Scientist: The target is ComEA protein from Cyanobacteriota, with this sequence: MSQPSWFDQTPTWVWWSFLPALGGGAIAYAGVKAGSNIWIGIGAGFVTAGVVLYSSPYLSSFATIVWFAQIATAFALKREYLTKTYPKHLPLPEDYKLFQAIAANRPKIEINSCSKNDLVNVLGLPIVYANDIESLRSEGHIFTSLEELHDILEIPNATLQKIEPMVIFSYDYRKELGYSWKRVNSMSVDELIAIGMESQVAIAIAEERKQRGEFKSIMDIKKRTGIPFSAYRQLT

The starting design is a 75-residue minibinder: STAEVALEDGYRVLDVVLMRDDDAALVIPFYREIRDGKPRLSANLLLVELDADGEVVEVVPARGGRNLDFDVRIR

Co-folded model of the target and the binder:
């Protein structure tokens, strides 16, 4: 709601960049506040350059160039600083680009272990859904995907889309279960052998795929070839 | 059909997903460490060979999972 107001301000540290020699410390301070080691390094570099150049009357003209560069750098970093330090208590902006920039800079929230306060105030979930999530977790349910939140709790997909960049699941078994083995459908016999499969097994898998089409599951490999799981465990 | 998975002390199995066909099963235990205030939730994929009577012959844990001793029973 007040996102233009937050982004209209100029943080005090930007003005401190006008200090000769030590104004790079303002950029390092901004880096500490924004959690950026890169910005800390940039600020340290400017301070180092300023100290060296201002220590020599011979080089003072080059110090002026560094001084302008540090000011320009501070103003160039201003918008990203405001994005990285956007207050947690303010609602996330409706502008999708600003929303994504802010969400990308926040720590991820693990749904199964986070507090209800995290659900409501950090993710922005309506309290009714946060209560439902908390209730199911207290009964031992483990959420593994955003699709479960929609399917079980009827949380609207639009709401889930907004929280997606801020949410993680400790374990997404569908990603591990359904995708690693699928490479068998595109691998040559040589590639299968290269991951450690015995040549006879690799040939049998490739021939069955050629004759009867792509495998639909790892159990389909066993059903169609009769080969024990241990012989192609490498696909997992 | 249902599957039961037991793990050594220090882990708690919360749920088990079973996908079974004739002489094979895929078993997915969801578990966490019993320790203290930051529980870590995990799962693994177990590739299970069954005999004609439906008894477990071999459990092949998927590569990349934790190397734990999974005790699997299928009813």
């Amino acid at each position: 709601m007040s996102q233009p107001s937050w982004f209209d301000q100029t943080p005090t540290w930007v003005w401190w960049s006008f200090l000769p020699a030590l104004g790079g410390g303002a950029i390092a301070y901004a880096g500490v506040k924004a959690g950026s080691n890169i910005w800390i390094g940039i600020g340290a570099g400017f301070v180092t350059a300023g100290v060296v150049l201002y220590s020599s009357p011979y080089l003072s003209s080059f110090a002026t160039i560094v001084w302008f560069a540090q000011i320009a750098t501070a103003f160039a970093l201003k918008r990203e600083y405001l994005t990285k330090t956007y207050p947690k208590h303010l609602p996330l902006p409706e502008d999708y680009k600003l929303f994504q920039a802010i969400a990308a800079n926040r720590p991820k929230i693990e749904i199964n272990s986070c507090s209800k306060n995290d659900l409501v105030n950090v993710l922005g979930l309506p309290i009714v859904y946060a209560n439902d999530i908390e209730s199911l977790r207290s009964e031992g349910h483990i959420f593994t995907s955003l699709e479960e939140l929609h399917d079980i709790l009827e949380i609207p997909n639009a709401t889930l889309q907004k929280i997606e960049p801020m949410v993680i699941f400790s374990y997404d078994y569908r990603k591990e279960l359904g995708y690693s083995w699928k490479r068998v459908n595109s691998m040559s016999v040589d590639e299968l052998i290269a991951i450690g499969m015995e040549s006879q097994v690799a040939i049998a898998i490739a021939e069955e795929r050629k004759q009867r089409g792509e495998f639909k599951s790892i159990m389909d490999i066993k059903k169609r070839t009769g080969i024990p799981f241990s012989a192609y465990r490498q696909l997992t | 059909s249902t599957a039961e998975v037991a793990l050594e002390d220090g882990y708690r199995v919360l749920d088990v997903v079973l996908m079974r066909d004739d002489d094979a099963a895929l078993v997915i235990p969801f578990y966490r460490e019993i320790r203290d205030g930051k529980p870590r939730l995990s799962a693994n994929l177990l590739l299970v060979e069954l005999d004609a009577d439906g008894e477990v012959v071999e459990v092949v844990p998927a590569r990349g999972g934790r190397n734990l001793d999974f005790d699997v029973r299928i009813r």

Where does it sit?

Colleague: On a mostly helical site. The binder's strands lay L26 and L47 against a hydrophobic patch formed by target I218, M219 and F229, while binder D21, D23 and E49 form salt bridges with nearby lysines. Residues numbered above 75 are always the target's. All the complexes are modeled, and the binding outcomes are predictions drawn from them.

Scientist: Is L26F with A62L likely to make the binder stickier?

Colleague: No, it is predicted to be far less sticky. In the parent, L26 rests on target I218 and M219, and A62 on T236. The variant has no reliable pose, and neither enlargement can be blamed separately here.

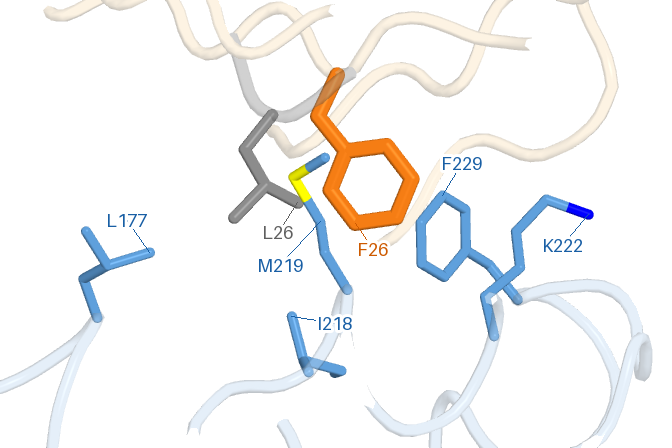
L26F near target I218, M219 and F229, with the old side chain gray, the new one orange and target residues blue. Each close-up shows one of several predicted models, with close polar atoms joined by dashes; the text counts only contacts that most of the models share.

Scientist: Does L47M damage the interface?

Colleague: No, predicted binding benefits, and this becomes the parent. On strand 4, methionine keeps leucine's contacts with target I218 and F229 and adds R233 and T236. Its longer, flexible chain probably fills the site better, although the pose shifts and binder D23 loses its salt bridge.

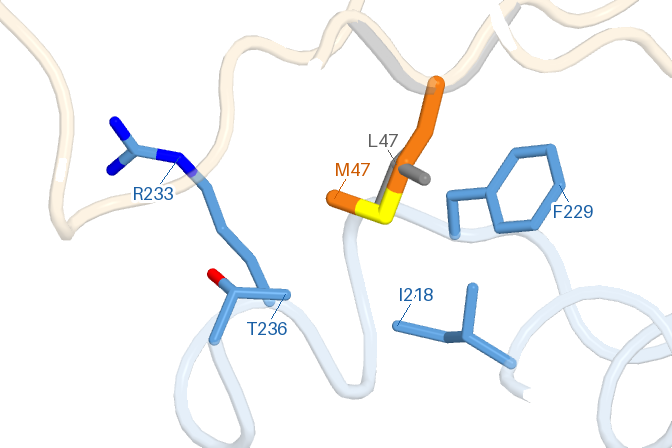
L47M with target I218, F229, R233 and T236.

Scientist: Is binding enhanced by A25I?

Colleague: No, it is sharply diminished in the prediction. A25, on strand 3, only grazes target M219 and F229, yet isoleucine leaves no dependable pose. Its branched bulk may disturb how the strand sits.

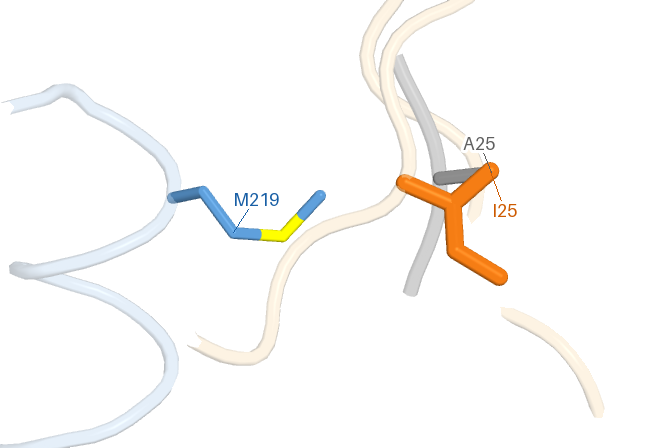
A25I near target M219.

Scientist: Does A62L alone lose or gain affinity?

Colleague: It loses a great deal of predicted affinity. The loop alanine lies against target T236, and with leucine the binder cannot be placed confidently. A bulky hydrophobic group seems unsuited to this spot.

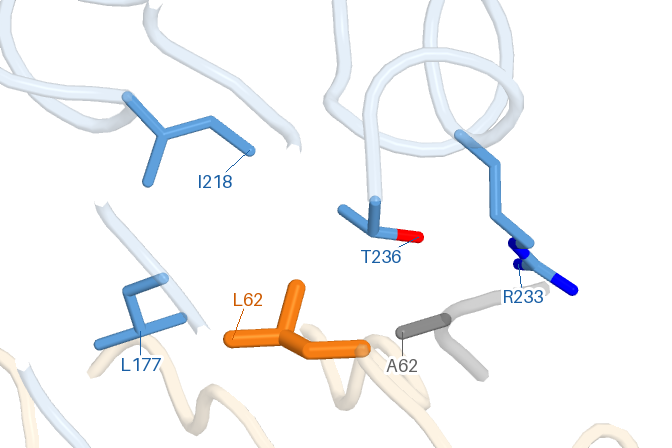
A62L with target L177, I218, R233 and T236.

Scientist: True or false: M47V would boost affinity.

Colleague: False; computed affinity falls steeply, and the pose becomes uncertain. Valine is shorter than both leucine and methionine, so it probably cannot reach far enough toward target I218 and F229.

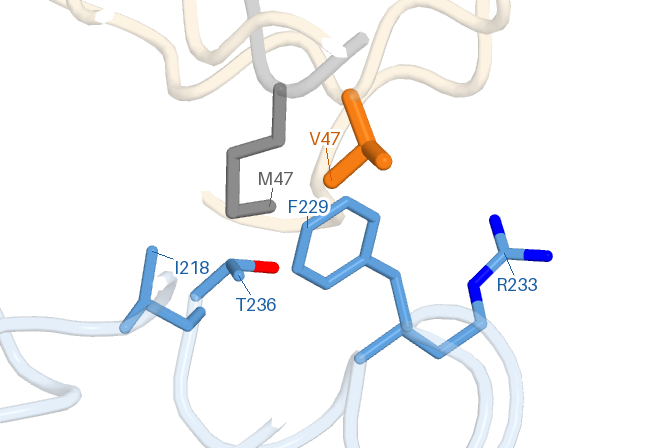
M47V with target I218, F229, R233 and T236.

Scientist: Is A25T with M47V likely to be stickier?

Colleague: No, it is expected to be much less sticky, with no trustworthy pose. Replacing the well-connected methionine is already costly alone, and threonine at the lightly touching position 25 offers no rescue.

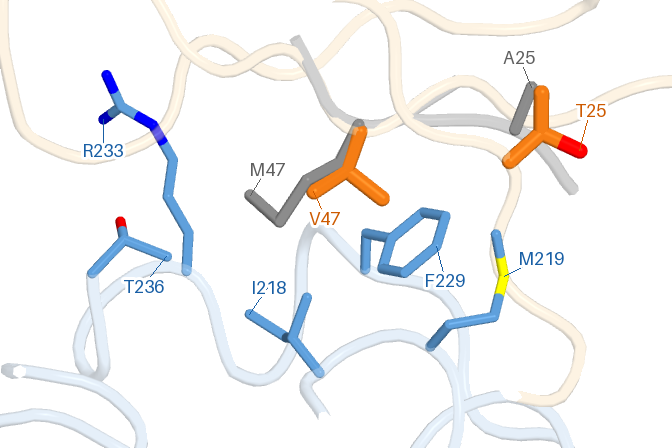
M47V and A25T with target I218, M219, F229, R233 and T236.

Scientist: Does V17Y harm the interface?

Colleague: No, predicted binding holds, and the parent stays. Valine on strand 2 rests on target Y173, whereas tyrosine merely brushes R174. A new salt bridge from binder R32 to target E148 may compensate.

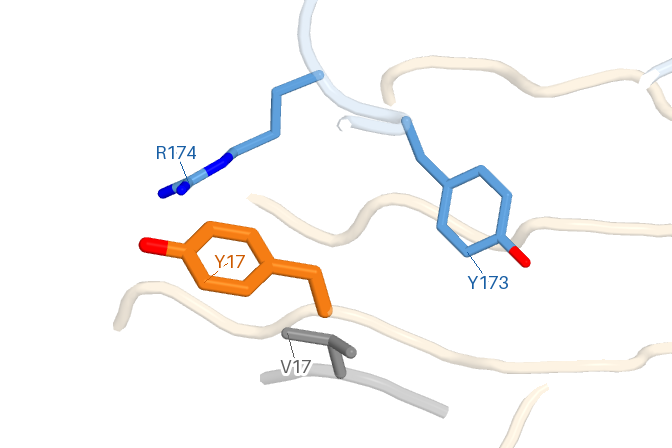
V17Y with target Y173 and R174.

Scientist: Do M19E and F30V together enhance binding?

Colleague: Yes, modeled binding is enhanced, and both mutations are carried forward. Position 19 only skims target M219 before and after, while position 30, on strand 3, keeps target Y171 and loses Y173. These contacts don't explain the gain.

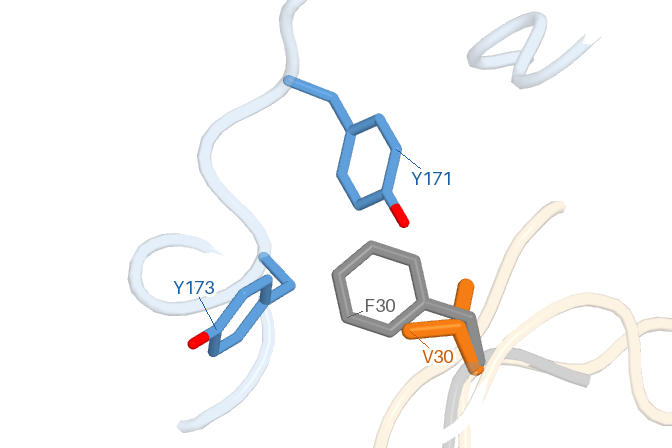
F30V with target Y171 and Y173.

Scientist: Does A43M with A62N lose or gain affinity?

Colleague: Neither, by prediction, so the parent stands. Methionine on strand 4 settles onto target Y173, which alanine hardly reaches, while asparagine loosens the loop's contact with T236. The effects may cancel.

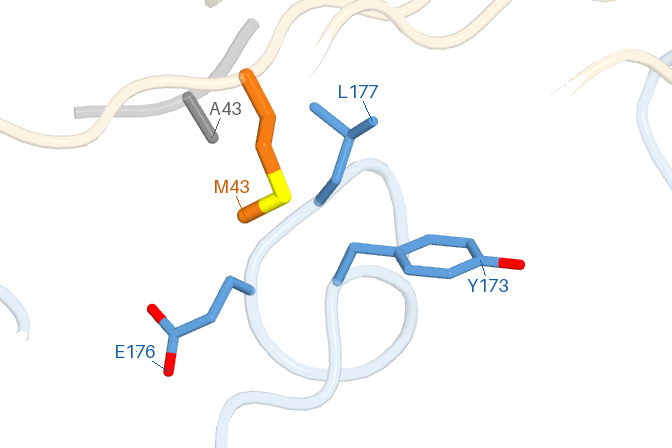
A43M with target Y173, E176 and L177.

Scientist: True or false: N44R with E49D would raise affinity.

Colleague: False; expected affinity stays level, and neither is kept. On strand 4, the shorter aspartate preserves the salt bridge to target K222 and the hydrogen bond to the F229 backbone. Binder R44 brings a like charge near target R233, with no evident net cost.

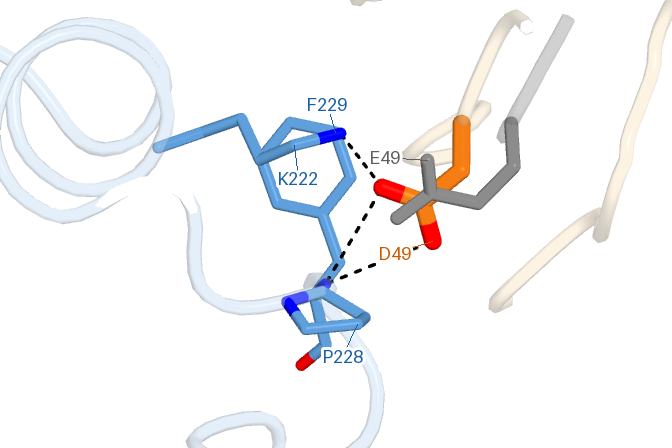
E49D with target K222, P228 and F229.

Scientist: Are E19L and D21P likely to make it stickier?

Colleague: No, far less sticky in the model. L19 makes only glancing contacts, and P21 keeps target M219 but loses the salt bridge to K223. Proline may also distort strand 2, since it lacks a backbone hydrogen bond donor.

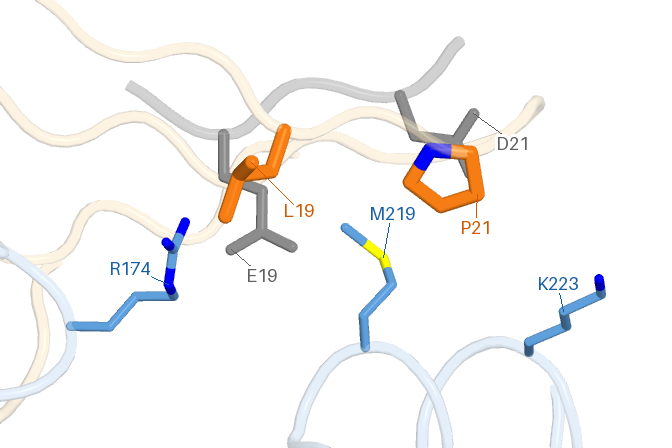
D21P and E19L with target R174, M219 and K223.

Scientist: Does D23N with L26Q damage the interface?

Colleague: No, binding is predicted to hold, though the parent remains. Loop position 23 hardly touches target K222 either way. Glutamine keeps target M219 but gives up I218 and F229, which suggests that position 26 tolerates some polarity.

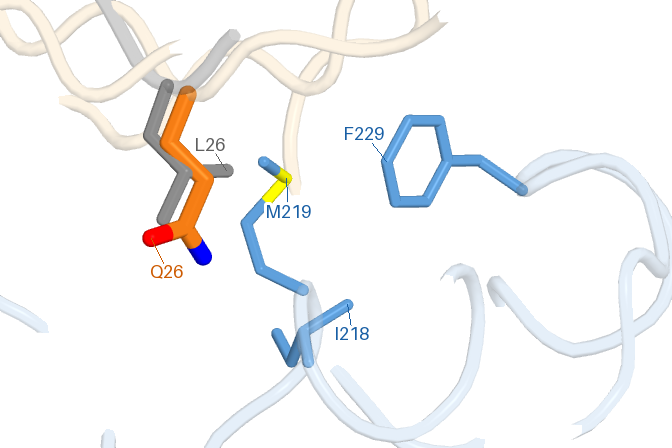
L26Q with target I218, M219 and F229.

Scientist: Is binding enhanced by E19K with P61F?

Colleague: No, predicted binding is greatly diminished, with no reliable pose. In the parent, the P61 backbone on strand 5 hydrogen bonds to target R233, and E19 grazes M219. A large ring might disrupt that bond, or lysine might be repelled by the target's basic residues.

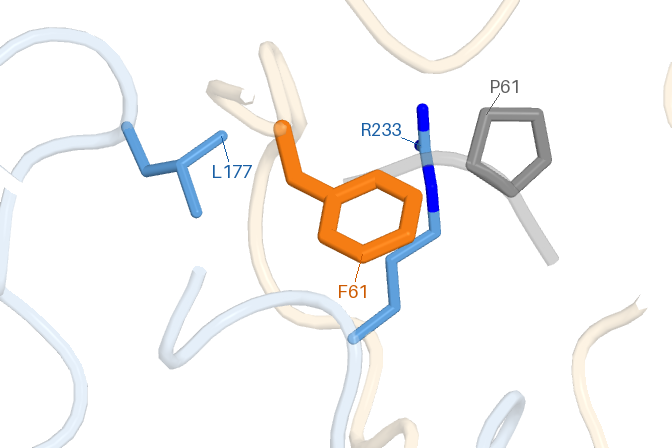
P61F near target L177 and R233.

Scientist: Does L14F with D21N lose or gain affinity?

Colleague: It loses computed affinity. Position 14 has no lasting target contact in either form. Asparagine resembles aspartate in shape but lacks its charge, so the lost salt bridge to target K223 is a plausible cause, though not an isolated one.

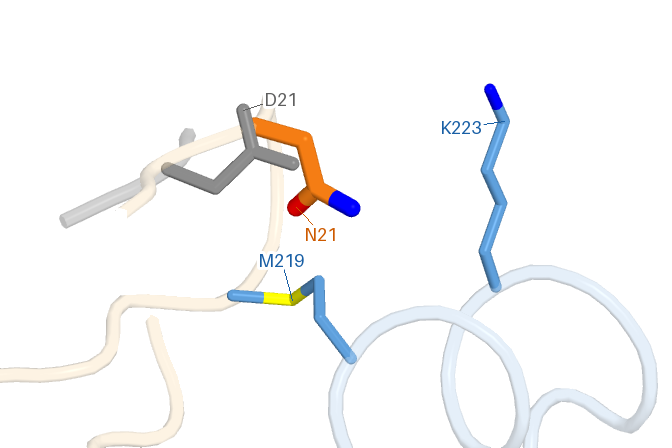
D21N with target M219 and K223.

Scientist: True or false: P29V with S42L would boost affinity.

Colleague: True, predicted affinity goes up, making this the parent. Leucine on strand 4 lies against target loop residues G140 and H141, where serine has no stable contact, while position 29 stays off the target. The pose shifts, and binder D15 gains a hydrogen bond to Y173 and a salt bridge to R174. The broader interface probably helps, but either mutation could contribute.

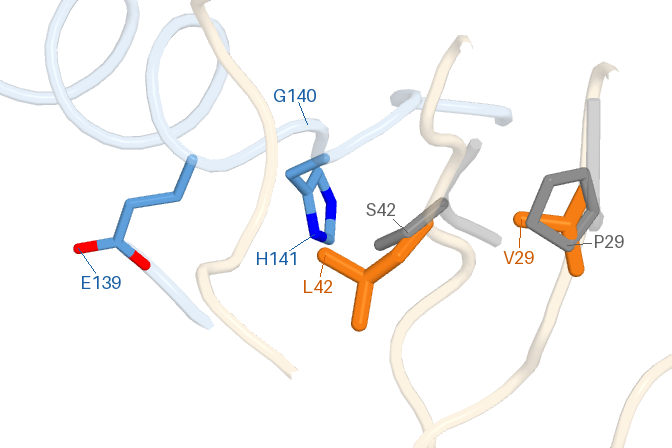
S42L and P29V with target E139, G140 and H141.

Scientist: Is D23F with P61D likely to be stickier?

Colleague: No, it is modeled as less sticky. F23 finds no steady partner, and D61 loses the backbone hydrogen bond to target R233. The salt bridge from binder D21 to K223 also disappears, so lost polar contacts may explain the decline.

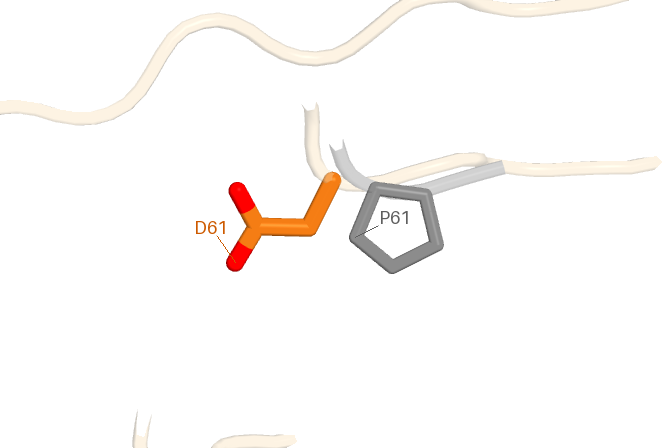
The binder's P61D mutation in close-up.

Scientist: Do K38L and A43E hurt the interface?

Colleague: Yes, predicted binding suffers badly. In the parent, loop residue K38 lies against target D151, and A43 shares a backbone hydrogen bond with G140. Both contacts vanish as the pose shifts. Removing a positive charge and adding a negative one may suit this acidic stretch of the target poorly.

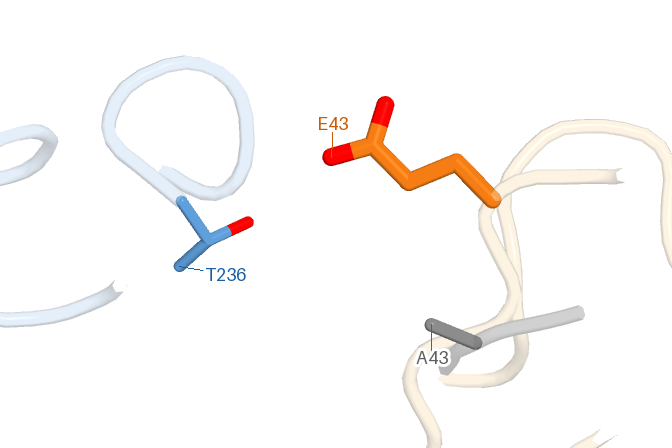
A43E with target T236.

Scientist: Does L26F with R63K lose or gain affinity?

Colleague: It loses affinity in the prediction. F26 touches the same target residues as leucine. In the loop, K63 retains target R233, Q234 and the backbone hydrogen bond to T236, and even sheds arginine's close approach to like charges. The contacts don't account for the loss.

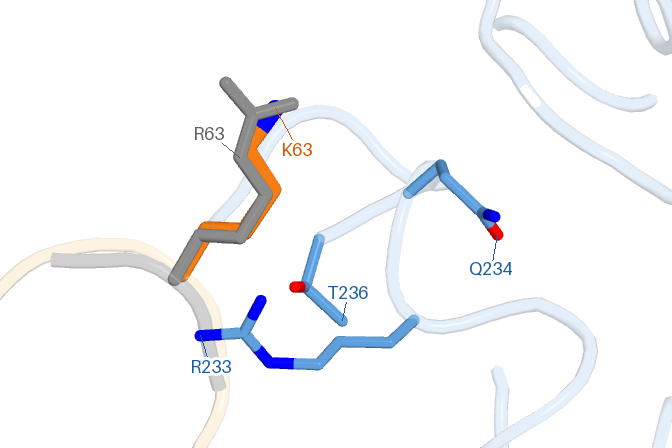
R63K with target R233, Q234 and T236.

Scientist: Which design is best overall?

Colleague: The one carrying M19E, P29V, F30V, S42L and L47M. It has a confidently modeled interface and is predicted to bind far better than the start: STAEVALEDGYRVLDVVLERDDDAALVIVVYREIRDGKPRLLANLLMVELDADGEVVEVVPARGGRNLDFDVRIR

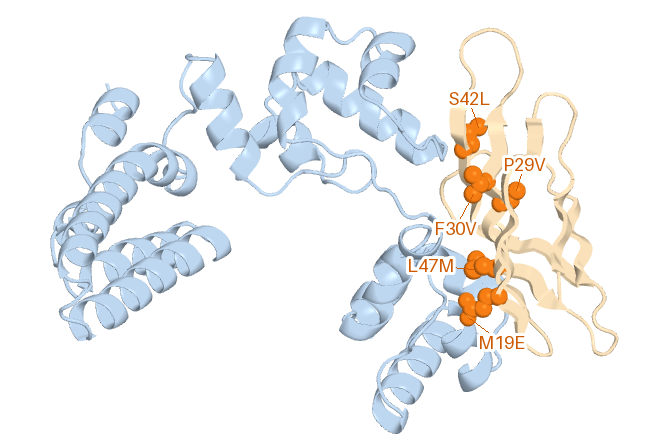
The final complex, with the target pale blue, the binder pale orange and side chains that differ from the start as orange spheres.

Scientist: So what does this target want from a binder?

Colleague: The predictions favor a long, flexible hydrophobic side chain at binder position 47, reaching target I218 and F229; methionine there is the only gain traced to a single mutation. Around it they favor acidic residues facing basic ones: D21 with K223, glutamate or aspartate at 49 with K222, and D15 with R174. They also favor leucine at 42, introduced alongside V29, where strand 4 forms backbone bonds with the target's G140 to I142 loop.

They argue against valine at 47, isoleucine at 25 and leucine at 62, with alanine serving well at the latter two. Less certainly, because those mutations come in pairs, they discourage removing the charge at 21, replacing P61, or disturbing the contacts of K38 and A43.